Fitting a helical minibinder to a DUF2486 family protein

This site on a DUF2486 family protein from Burkholderiaceae posed a problem of mixed chemistry. Its helices present aliphatic and aromatic side chains interspersed with charged ones, and a binder covering them has to make up for the water it strips from any polar group. All the structures and binding outcomes here came from computation, and none was measured.

The target sequence: MLSPAAAPSREELAHGTDRDADVIADRLRGRFTHFLTGDGRALIEERCRESLQEHSNWLVSQITREVALALETELTQWVREAVADELERRGRQ

The starting 91-residue minibinder: MTPRQIRILILALIVQQFIPSFGATLAIDVINIILDFLLGVVDEDPELNPRGKRAAKRLLRREARRKIRPIRRDYRRQRREIRRLKRRLRQ

Computed backbone of the complex, before any changes:
């Protein structure tokens, strides 16, 4: 179904829209690629480094806490046993 | 289960939590970096009036939230599971 001579055909509008979208997409792709090989890469690397350090600090803190609890438990048991042994030895009279 | 076995399992769960926490945080940070770049592209577009710029930015922010939401949901689910397992081991 053809449009009047003053109006573009549906095919012409579709091709024009596709070409415009392709031009815009290519331009955006170029800008994005430039960002990712420069400032964008630097930002991502810095956030990665910061995030890794924060999570590593958290991990060390958690492990240190668990080690301290284990050592406290072991020390308490050792002292209790040593005192009980000494008291029994003295009680034998 | 012996107290030593429980301590080892708790340490393993702590280490297991580290990987998804770091991964989720980094993925969200990267998405936000890309969002900020795209928002800048919109701000520099000479073809858009202020209303068009606001509409485009709103759509970009919505898309970023759609990508971040499952990352947060999956991380929260994993964190709850690990917390539950730690609680059971200490009983």
């Amino acid at each position: 179904m053809l449009s009047p001579a003053a109006a573009p055909s549906r095919e012409e509008l579709a091709h024009g829209t596709d070409r415009d979208a392709d031009v815009i997409a290519d331009r955006l792709r170029g800008r994005f690629t430039h960002f990712l090989t420069g400032d964008g890469r630097a930002l991502i690397e810095e956030r990665c480094r910061e995030s890794l350090q924060e999570h590593s600090n958290w991990l060390v803190s958690q492990i240190t806490r668990e080690v301290a609890l284990a050592l406290e438990t072991e020390l308490t048991q050792w002292v209790r046993e040593a005192v009980a042994d000494e008291l029994e030895r003295r009680g034998r009279q | 289960m012996t107290p030593r076995q429980i301590r080892i399992l708790i340490l393993a769960l702590i280490v297991q939590q580290f990987i998804p926490s770091f991964g989720a945080t980094l993925a969200i940070d990267v998405i936000n970096i890309i969002l900020d770049f795209l928002l800048g592209v919109v701000d520099e577009d000479p073809e858009l009036n202020p209303r068009g710029k606001r509409a485009a930015k709103r759509l970009l922010r919505r898309e970023a939230r759609r990508k971040i939401r499952p990352i947060r949901r999956d991380y929260r689910r994993q964190r709850r599971e690990i917390r539950r397992l730690k609680r059971r081991l200490r009983q």

The binder's first helix made nearly all the starting contacts, joined by Arg90 from the second. Each mutant was made from, and compared with, the best design so far, called the parent sequence. Substitutions always refer to the binder.

The first mutant combined Gln17→Arg, Phe18→Tyr and Val30→Ile, and its affinity was estimated to be far lower than the parent's. These first-helix residues had touched target Trp58, His55 with Leu59, and Ile44, respectively. No reliable bound structure emerged, so the effects of the new charge, hydroxyl and bulk could not be separated.

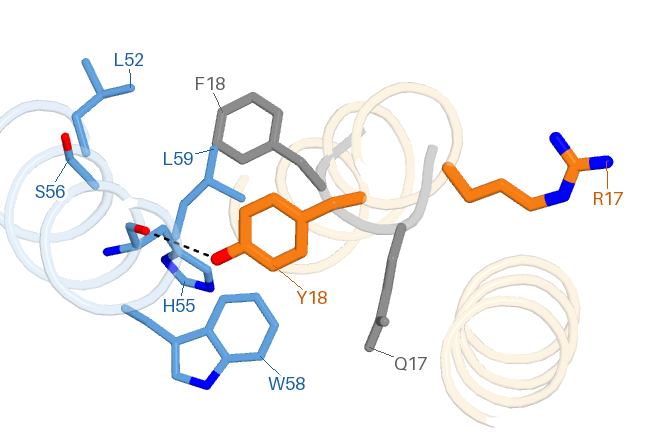
Phe18→Tyr and Gln17→Arg near target His55, Trp58 and Leu59, with old side chains gray, new ones orange and target residues blue. These views use one predicted model apiece and draw its polar contacts as dashes; a bond that most other predictions lack is treated as absent in the text.

According to the prediction, Val15→Asp, Phe18→Leu and Phe22→Arg made the binder much worse at holding the target. Val15 had grazed target Leu59 beside binder Phe18, while Phe22 lay against target Ser51, Leu52 and His55. The mutant could not be placed confidently, perhaps because a largely nonpolar patch had lost two rings and gained two charges.

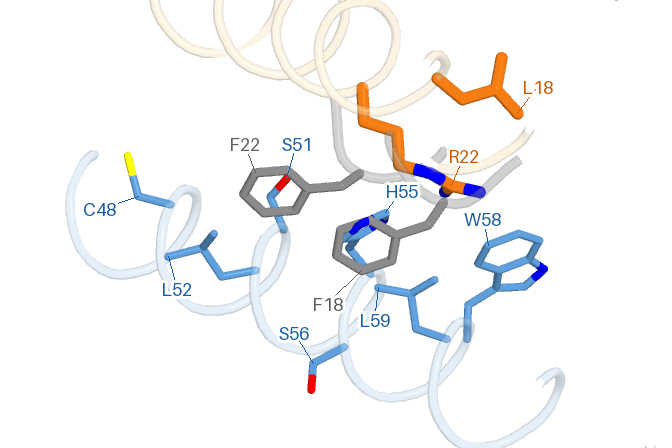
Phe22→Arg and Phe18→Leu beside target Ser51, Leu52, His55 and Leu59.

Following Ile33→Met and Phe37→Leu, the binder was expected to bind far less tightly. Ile33 had nestled among target Phe35, Leu43, Ile44 and Arg47, and Phe37 against target Arg31, Phe32 and Phe35. The new arrangement was uncertain, but a flexible methionine and a smaller leucine may have filled this aromatic region poorly.

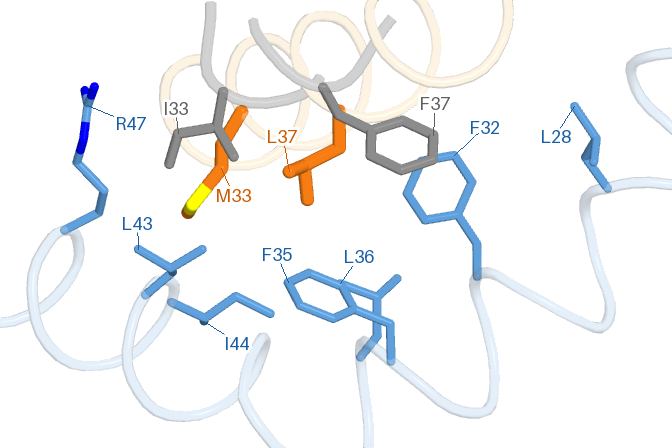
Ile33→Met and Phe37→Leu with target Phe32, Phe35, Leu43 and Ile44.

The affinity of the Leu38→Phe, Gly52→Ser mutant was estimated to be higher than the parent's. Leu38 had reached only target Leu28, whereas phenylalanine also met target Phe32. Position 52, in the second helix, made no lasting contact either way. The added aromatic packing was a plausible cause, although serine might also have steadied its helix. Both substitutions entered the parent sequence.

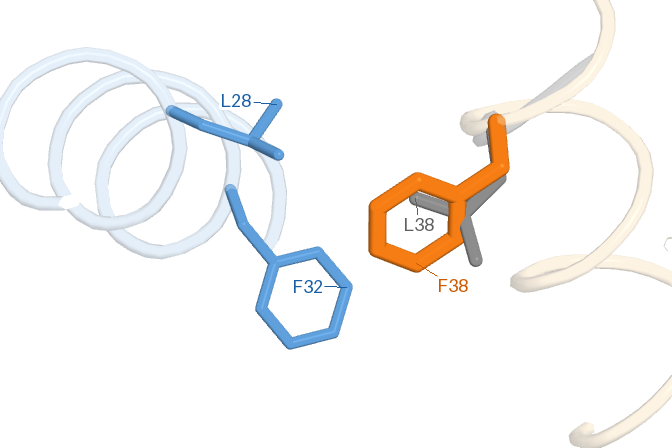
Leu38→Phe beside target Leu28 and Phe32.

Gly23→Pro, Phe38→Leu and Leu48→Ala were predicted to make the binder much worse at holding the target. No dependable complex was obtained. The reversion removed the ring spanning target Leu28 and Phe32, while binder Gly23 and the loop residue Leu48 had lacked steady contacts. Proline cannot donate a backbone hydrogen bond and may have distorted the first helix.

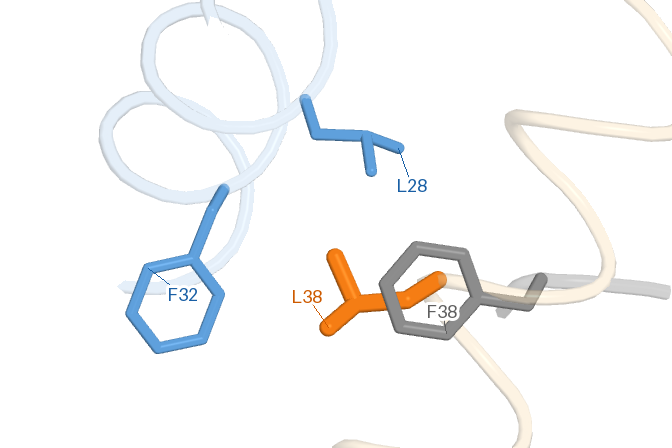
Phe38→Leu next to target Leu28 and Phe32.

With Leu11→Lys and Phe37→Asp, the binder was expected to bind far less tightly. Leu11 had rested against target Glu66, and Phe37 against target Arg31, Phe32 and Phe35. Although each new charge had an opposite charge nearby, no convincing bound arrangement appeared. Burying aspartate beside two phenylalanines could have cost more than any salt bridge repaid.

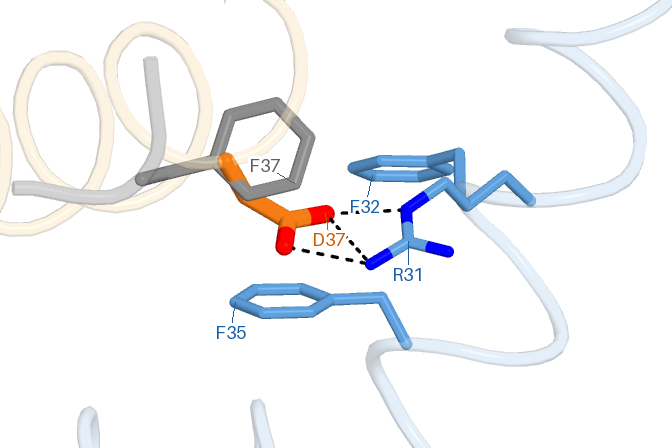
Phe37→Asp among target Arg31, Phe32 and Phe35.

For Val30→Ser with Phe37→Tyr, estimated affinity was lower than the parent's. Serine only brushed target Ile44, where valine had packed, and tyrosine kept target Arg31 and Phe35 but lost Phe32. A new salt bridge from binder Asp45 to target Arg27 apparently did not offset the thinner nonpolar contact.

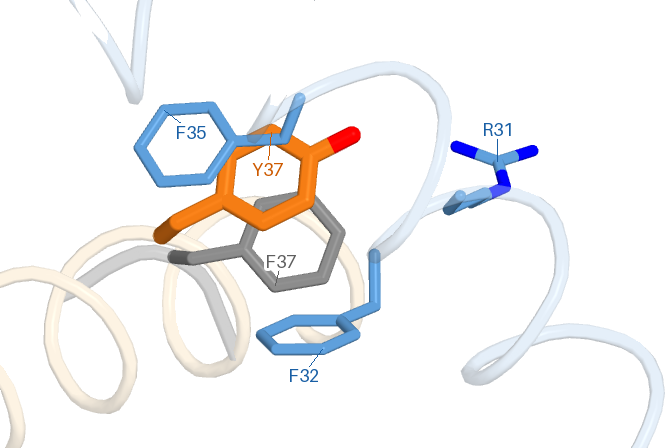
Phe37→Tyr with target Arg31, Phe32 and Phe35.

In the prediction, Leu11→Tyr and Ile34→Met left the binder worse at holding the target. Tyrosine touched target Ile63 as well as Glu66, and methionine stayed on target Phe32, but binder Val30 came away from target Ile44. The new shapes may have shifted how the helix sat, so a contact gained locally was no guarantee of a better fit.

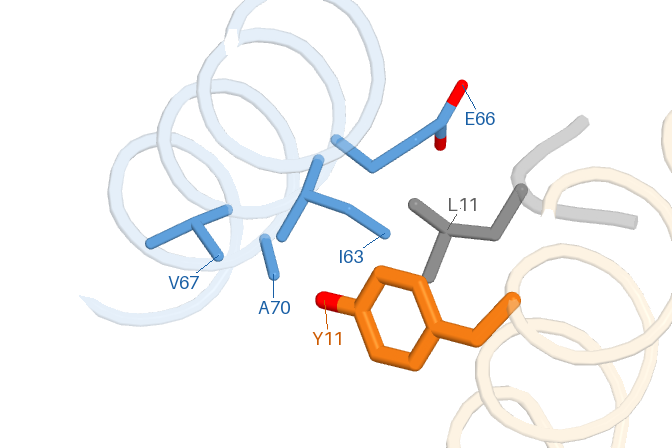
Leu11→Tyr near target Ile63, Glu66, Val67 and Ala70.

After Phe22→Tyr, Asp29→Asn and Val30→Leu, modelled binding was far weaker. Phe22 had covered target Ser51, Leu52 and His55, Asp29 had just reached target Arg47, and Val30 had met target Ile44. These seemingly conservative substitutions added a hydroxyl, removed a charge and altered branching, but without a trustworthy structure the cause stayed open.

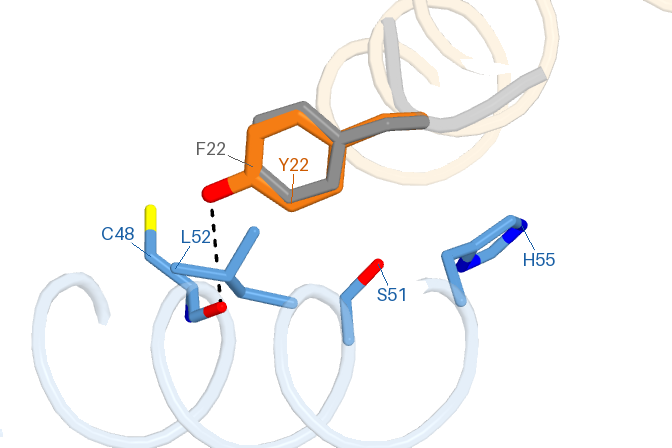
Phe22→Tyr beside target Cys48, Ser51, Leu52 and His55.

The Ile14→Arg, Thr25→Tyr, Asp29→Glu mutant's affinity was estimated to be far below the parent's. Ile14 had leaned on target Gln62 and Glu66 and Thr25 on target His55, with Asp29 at the fringe of target Arg47. All three replacements were larger, so crowding was possible, though the mutant's position on the target was unresolved.

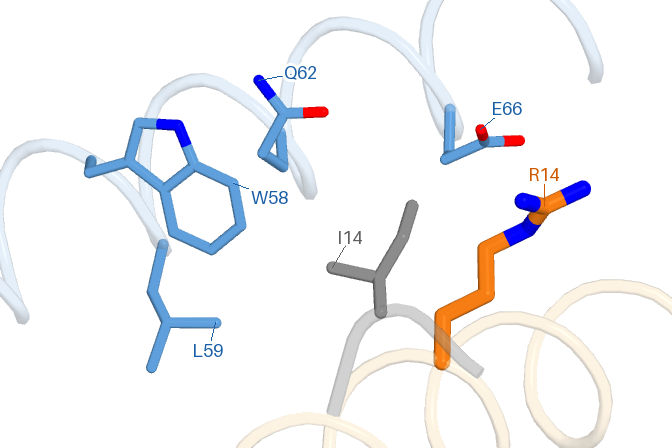
Ile14→Arg among target Trp58, Leu59, Gln62 and Glu66.

According to the prediction, Phe22→Leu, Phe38→Thr and Glu44→Asp weakened the binder's hold. Leu22 kept the ring's partners and Asp44 kept the salt bridge to target Arg31, but Thr38 retained target Leu28 without Phe32. Binder Val30 also lost target Ile44, while binder Phe18 and Leu26 picked up target Trp58 and Ser51, respectively. The smaller side chains probably buried less surface.

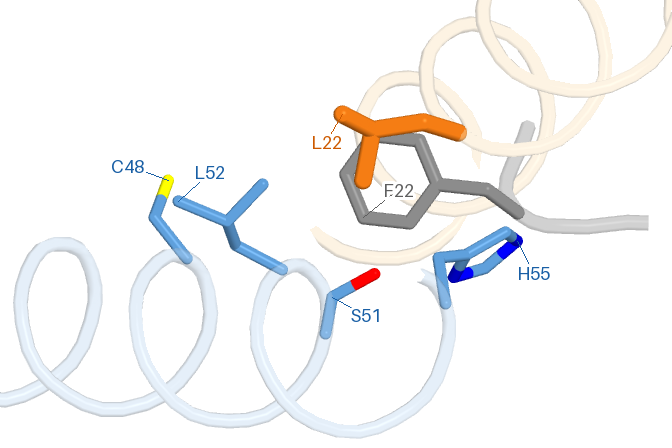
Phe22→Leu next to target Ser51, Leu52 and His55.

Following Ile10→Leu and Arg90→Gly, the binder was expected to bind less tightly. Both original residues had engaged target Glu66, Ile10 by packing and Arg90 through a salt bridge, and neither replacement held a steady contact. Binder Arg4 took over from Arg7 in pairing with target Glu74. Leaving target Glu66 with less support was a likely cost.

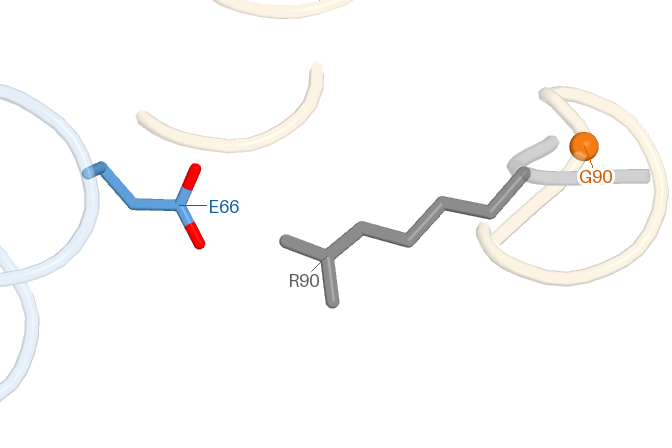
Arg90→Gly and target Glu66.

Estimated affinity for the Leu26→Lys, Ile34→Val mutant was far lower than the parent's. Leu26 had covered target Cys48, and Ile34 had met target Phe32. No reliable placement was found. A charge facing the weakly polar cysteine, a shorter reach toward the ring, or both could have been responsible.

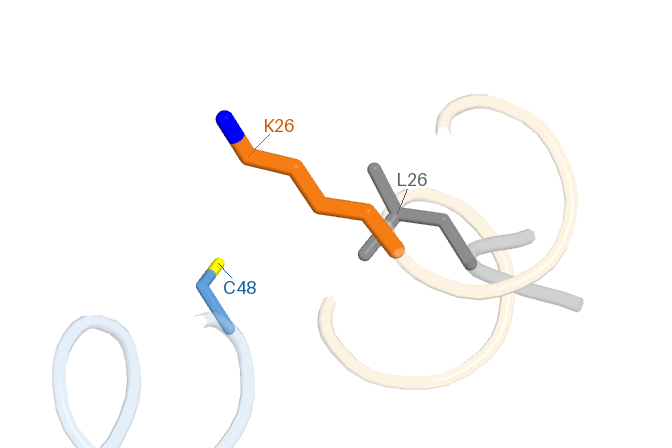
Leu26→Lys beside target Cys48.

Phe18→Ser and Phe37→Trp were predicted to make the binder much worse at holding the target. Tryptophan preserved the contacts with target Arg31, Phe32 and Phe35. Serine merely skimmed target His55, Trp58 and Leu59, where Phe18 had packed against the histidine and leucine. That pointed toward the missing ring at position 18, without showing that tryptophan was harmless.

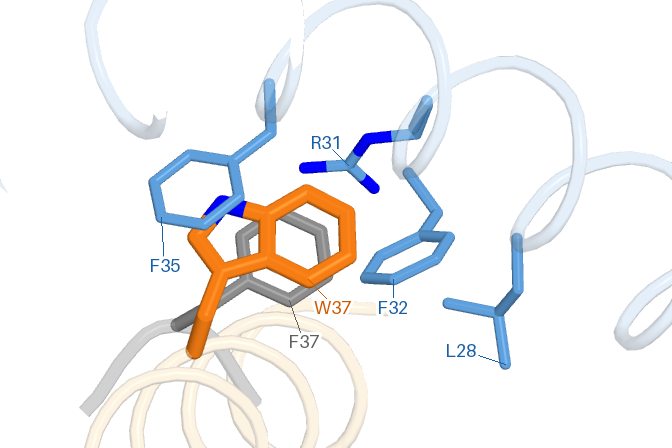
Phe37→Trp among target Leu28, Arg31, Phe32 and Phe35.

With Phe18→Gln and Thr25→Ser, the binder was expected to bind far less tightly. Both original side chains had touched target His55, and Phe18 also reached target Leu59. The complex could not be modelled with confidence, but the result again suggested a need for phenylalanine at position 18, although it was never changed alone.

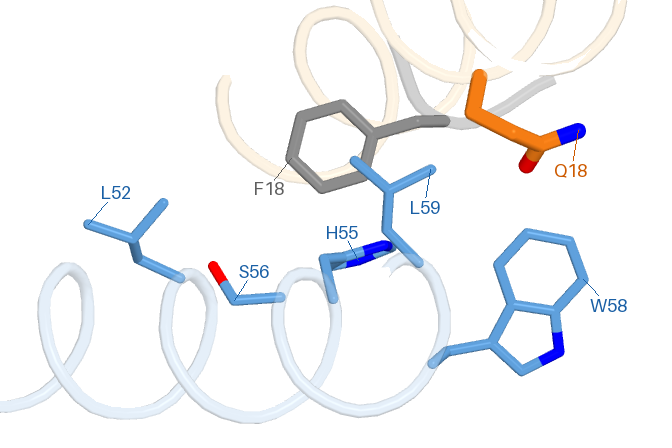
Phe18→Gln near target His55, Trp58 and Leu59.

The Phe37→Tyr, Arg90→Asn mutant's affinity was estimated to be much lower than the parent's. Tyrosine held target Phe35 but lost Arg31 and Phe32. Asparagine gave up the salt bridge to target Glu66, and binder Arg7 lost its bridge to target Glu74. Losses at both ends of the interface may have added together.

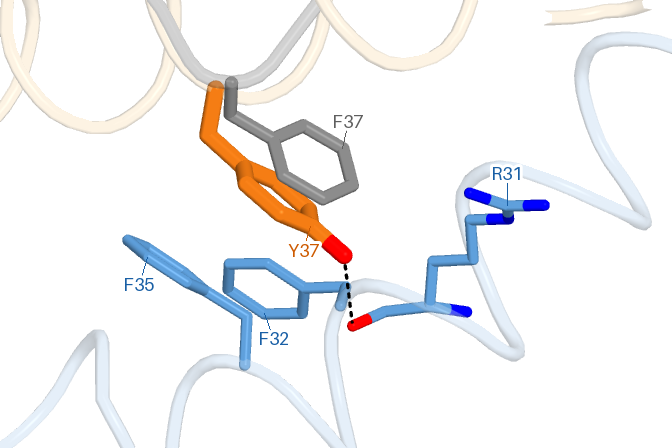
Phe37→Tyr beside target Arg31, Phe32 and Phe35.

According to the prediction, Arg7→Lys and Glu44→Ile made the binder much worse at holding the target. At opposite ends of the first helix, Arg7 had touched target Ala70 and paired with target Glu74, and Glu44 had paired with target Arg31. The bound structure was uncertain, but isoleucine cannot form a salt bridge, and the shorter lysine may have been an imperfect stand-in for arginine.

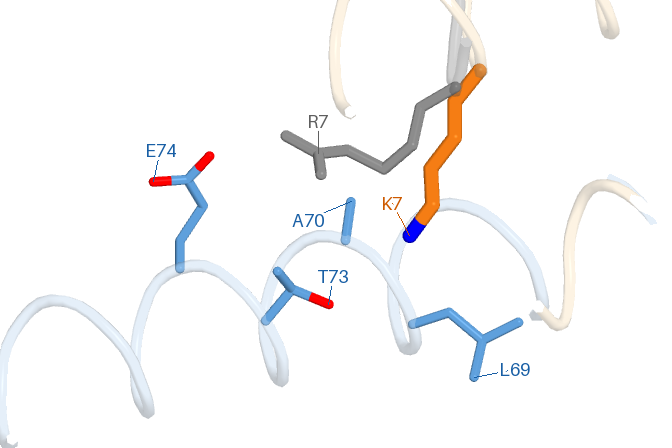
Arg7→Lys, laid onto the parent's pose, near target Leu69, Ala70, Thr73 and Glu74.

Following Arg7→His and Leu26→Met, the binder was expected to bind more tightly. Histidine kept the contact with target Ala70, added target Leu69 and hydrogen-bonded to target Glu66, while binder Arg4 took up the bridge that Arg7 had made to target Glu74. Methionine stayed on target Cys48. Binder Ile14 lost target Glu66, and binder Ile33 lost target Arg47. The compact, hydrogen-bonding ring may have outweighed those losses, though methionine could have contributed too. Both substitutions were carried forward.

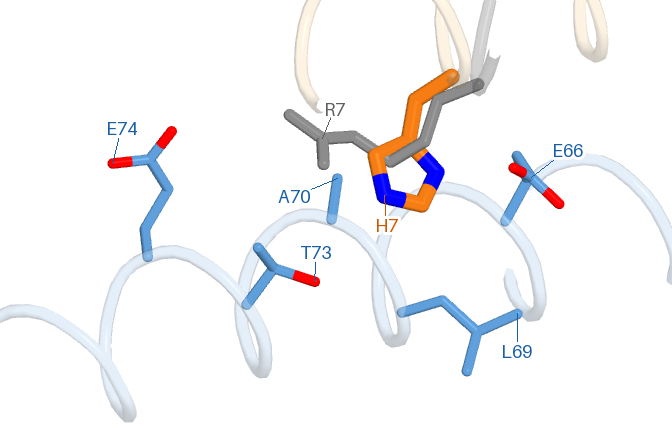
Arg7→His among target Glu66, Leu69, Ala70 and Glu74.

For Gln17→Glu, Leu48→Pro and Asn49→Ser together, affinity was estimated to be higher than the parent's. Glutamate lay against target Trp58 as glutamine had. In the binder's loop, where neither old residue had made a lasting contact, Pro48 now met target Asp20, Val23 and Ile24, and Ser49 made backbone and side-chain hydrogen bonds to target Asp20. Nearby, binder Val41 reached target Arg27, and binder Asp45 and Glu47 formed salt bridges with target Arg27 and Arg19, respectively. Proline may have stiffened the loop into a shape that serine could anchor, though no substitution was tested alone. All three were kept.

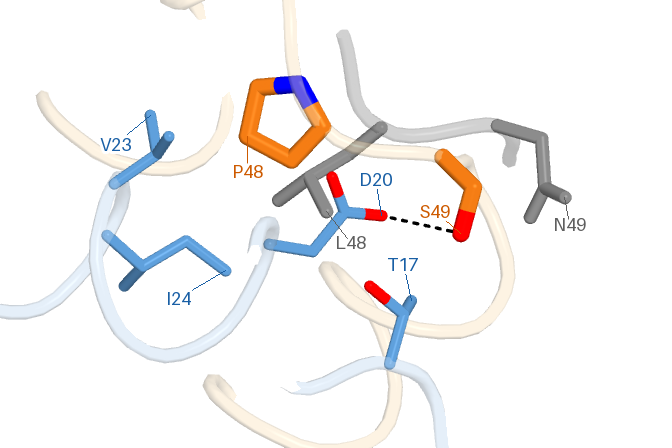
Leu48→Pro and Asn49→Ser near target Thr17, Asp20, Val23 and Ile24, with the old binder laid onto the new pose.

That mutant was the best design overall, with a confidently modelled interface and far better predicted binding than the start. It carried Arg7→His, Gln17→Glu, Leu26→Met, Leu38→Phe, Leu48→Pro, Asn49→Ser and Gly52→Ser.

The final sequence: MTPRQIHILILALIVQEFIPSFGATMAIDVINIILDFFLGVVDEDPEPSPRSKRAAKRLLRREARRKIRPIRRDYRRQRREIRRLKRRLRQ

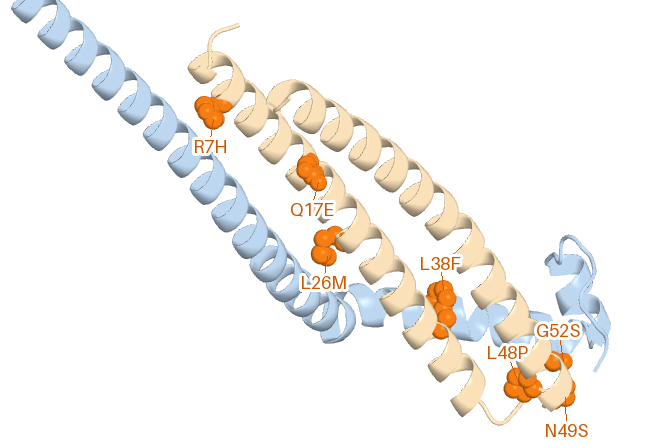
The whole final complex, with the target pale blue, the binder pale orange and side chains that differ from the start as orange spheres.

The predictions favored a long binder helix with a mostly nonpolar face. It placed phenylalanines at 18 and 22 around target His55, and at 37 and 38 against the patch formed by target Leu28, Arg31, Phe32 and Phe35. Aliphatic side chains at binder positions 10, 11, 14, 30, 33 and 34 filled out that face, with methionine or leucine at 26 over target Cys48.

Toward the ends of the interface, the predictions favored matched polar partners: binder His7 and Arg90 for target Glu66, an arginine for target Glu74, and acidic residues at binder positions 44, 45 and 47 for target Arg31, Arg27 and Arg19. The preferred loop had Pro48 and Ser49 against target Asp20, which binder Ser52 also hydrogen-bonded in the final model.

The mutants they disfavored included those that put charges or small polar groups into the nonpolar face, replaced its phenylalanines even with other aromatics, set proline in the middle of the first helix, or removed the salt bridges at binder positions 44 and 90. Because every mutant combined substitutions, each of these single-position preferences remained an inference.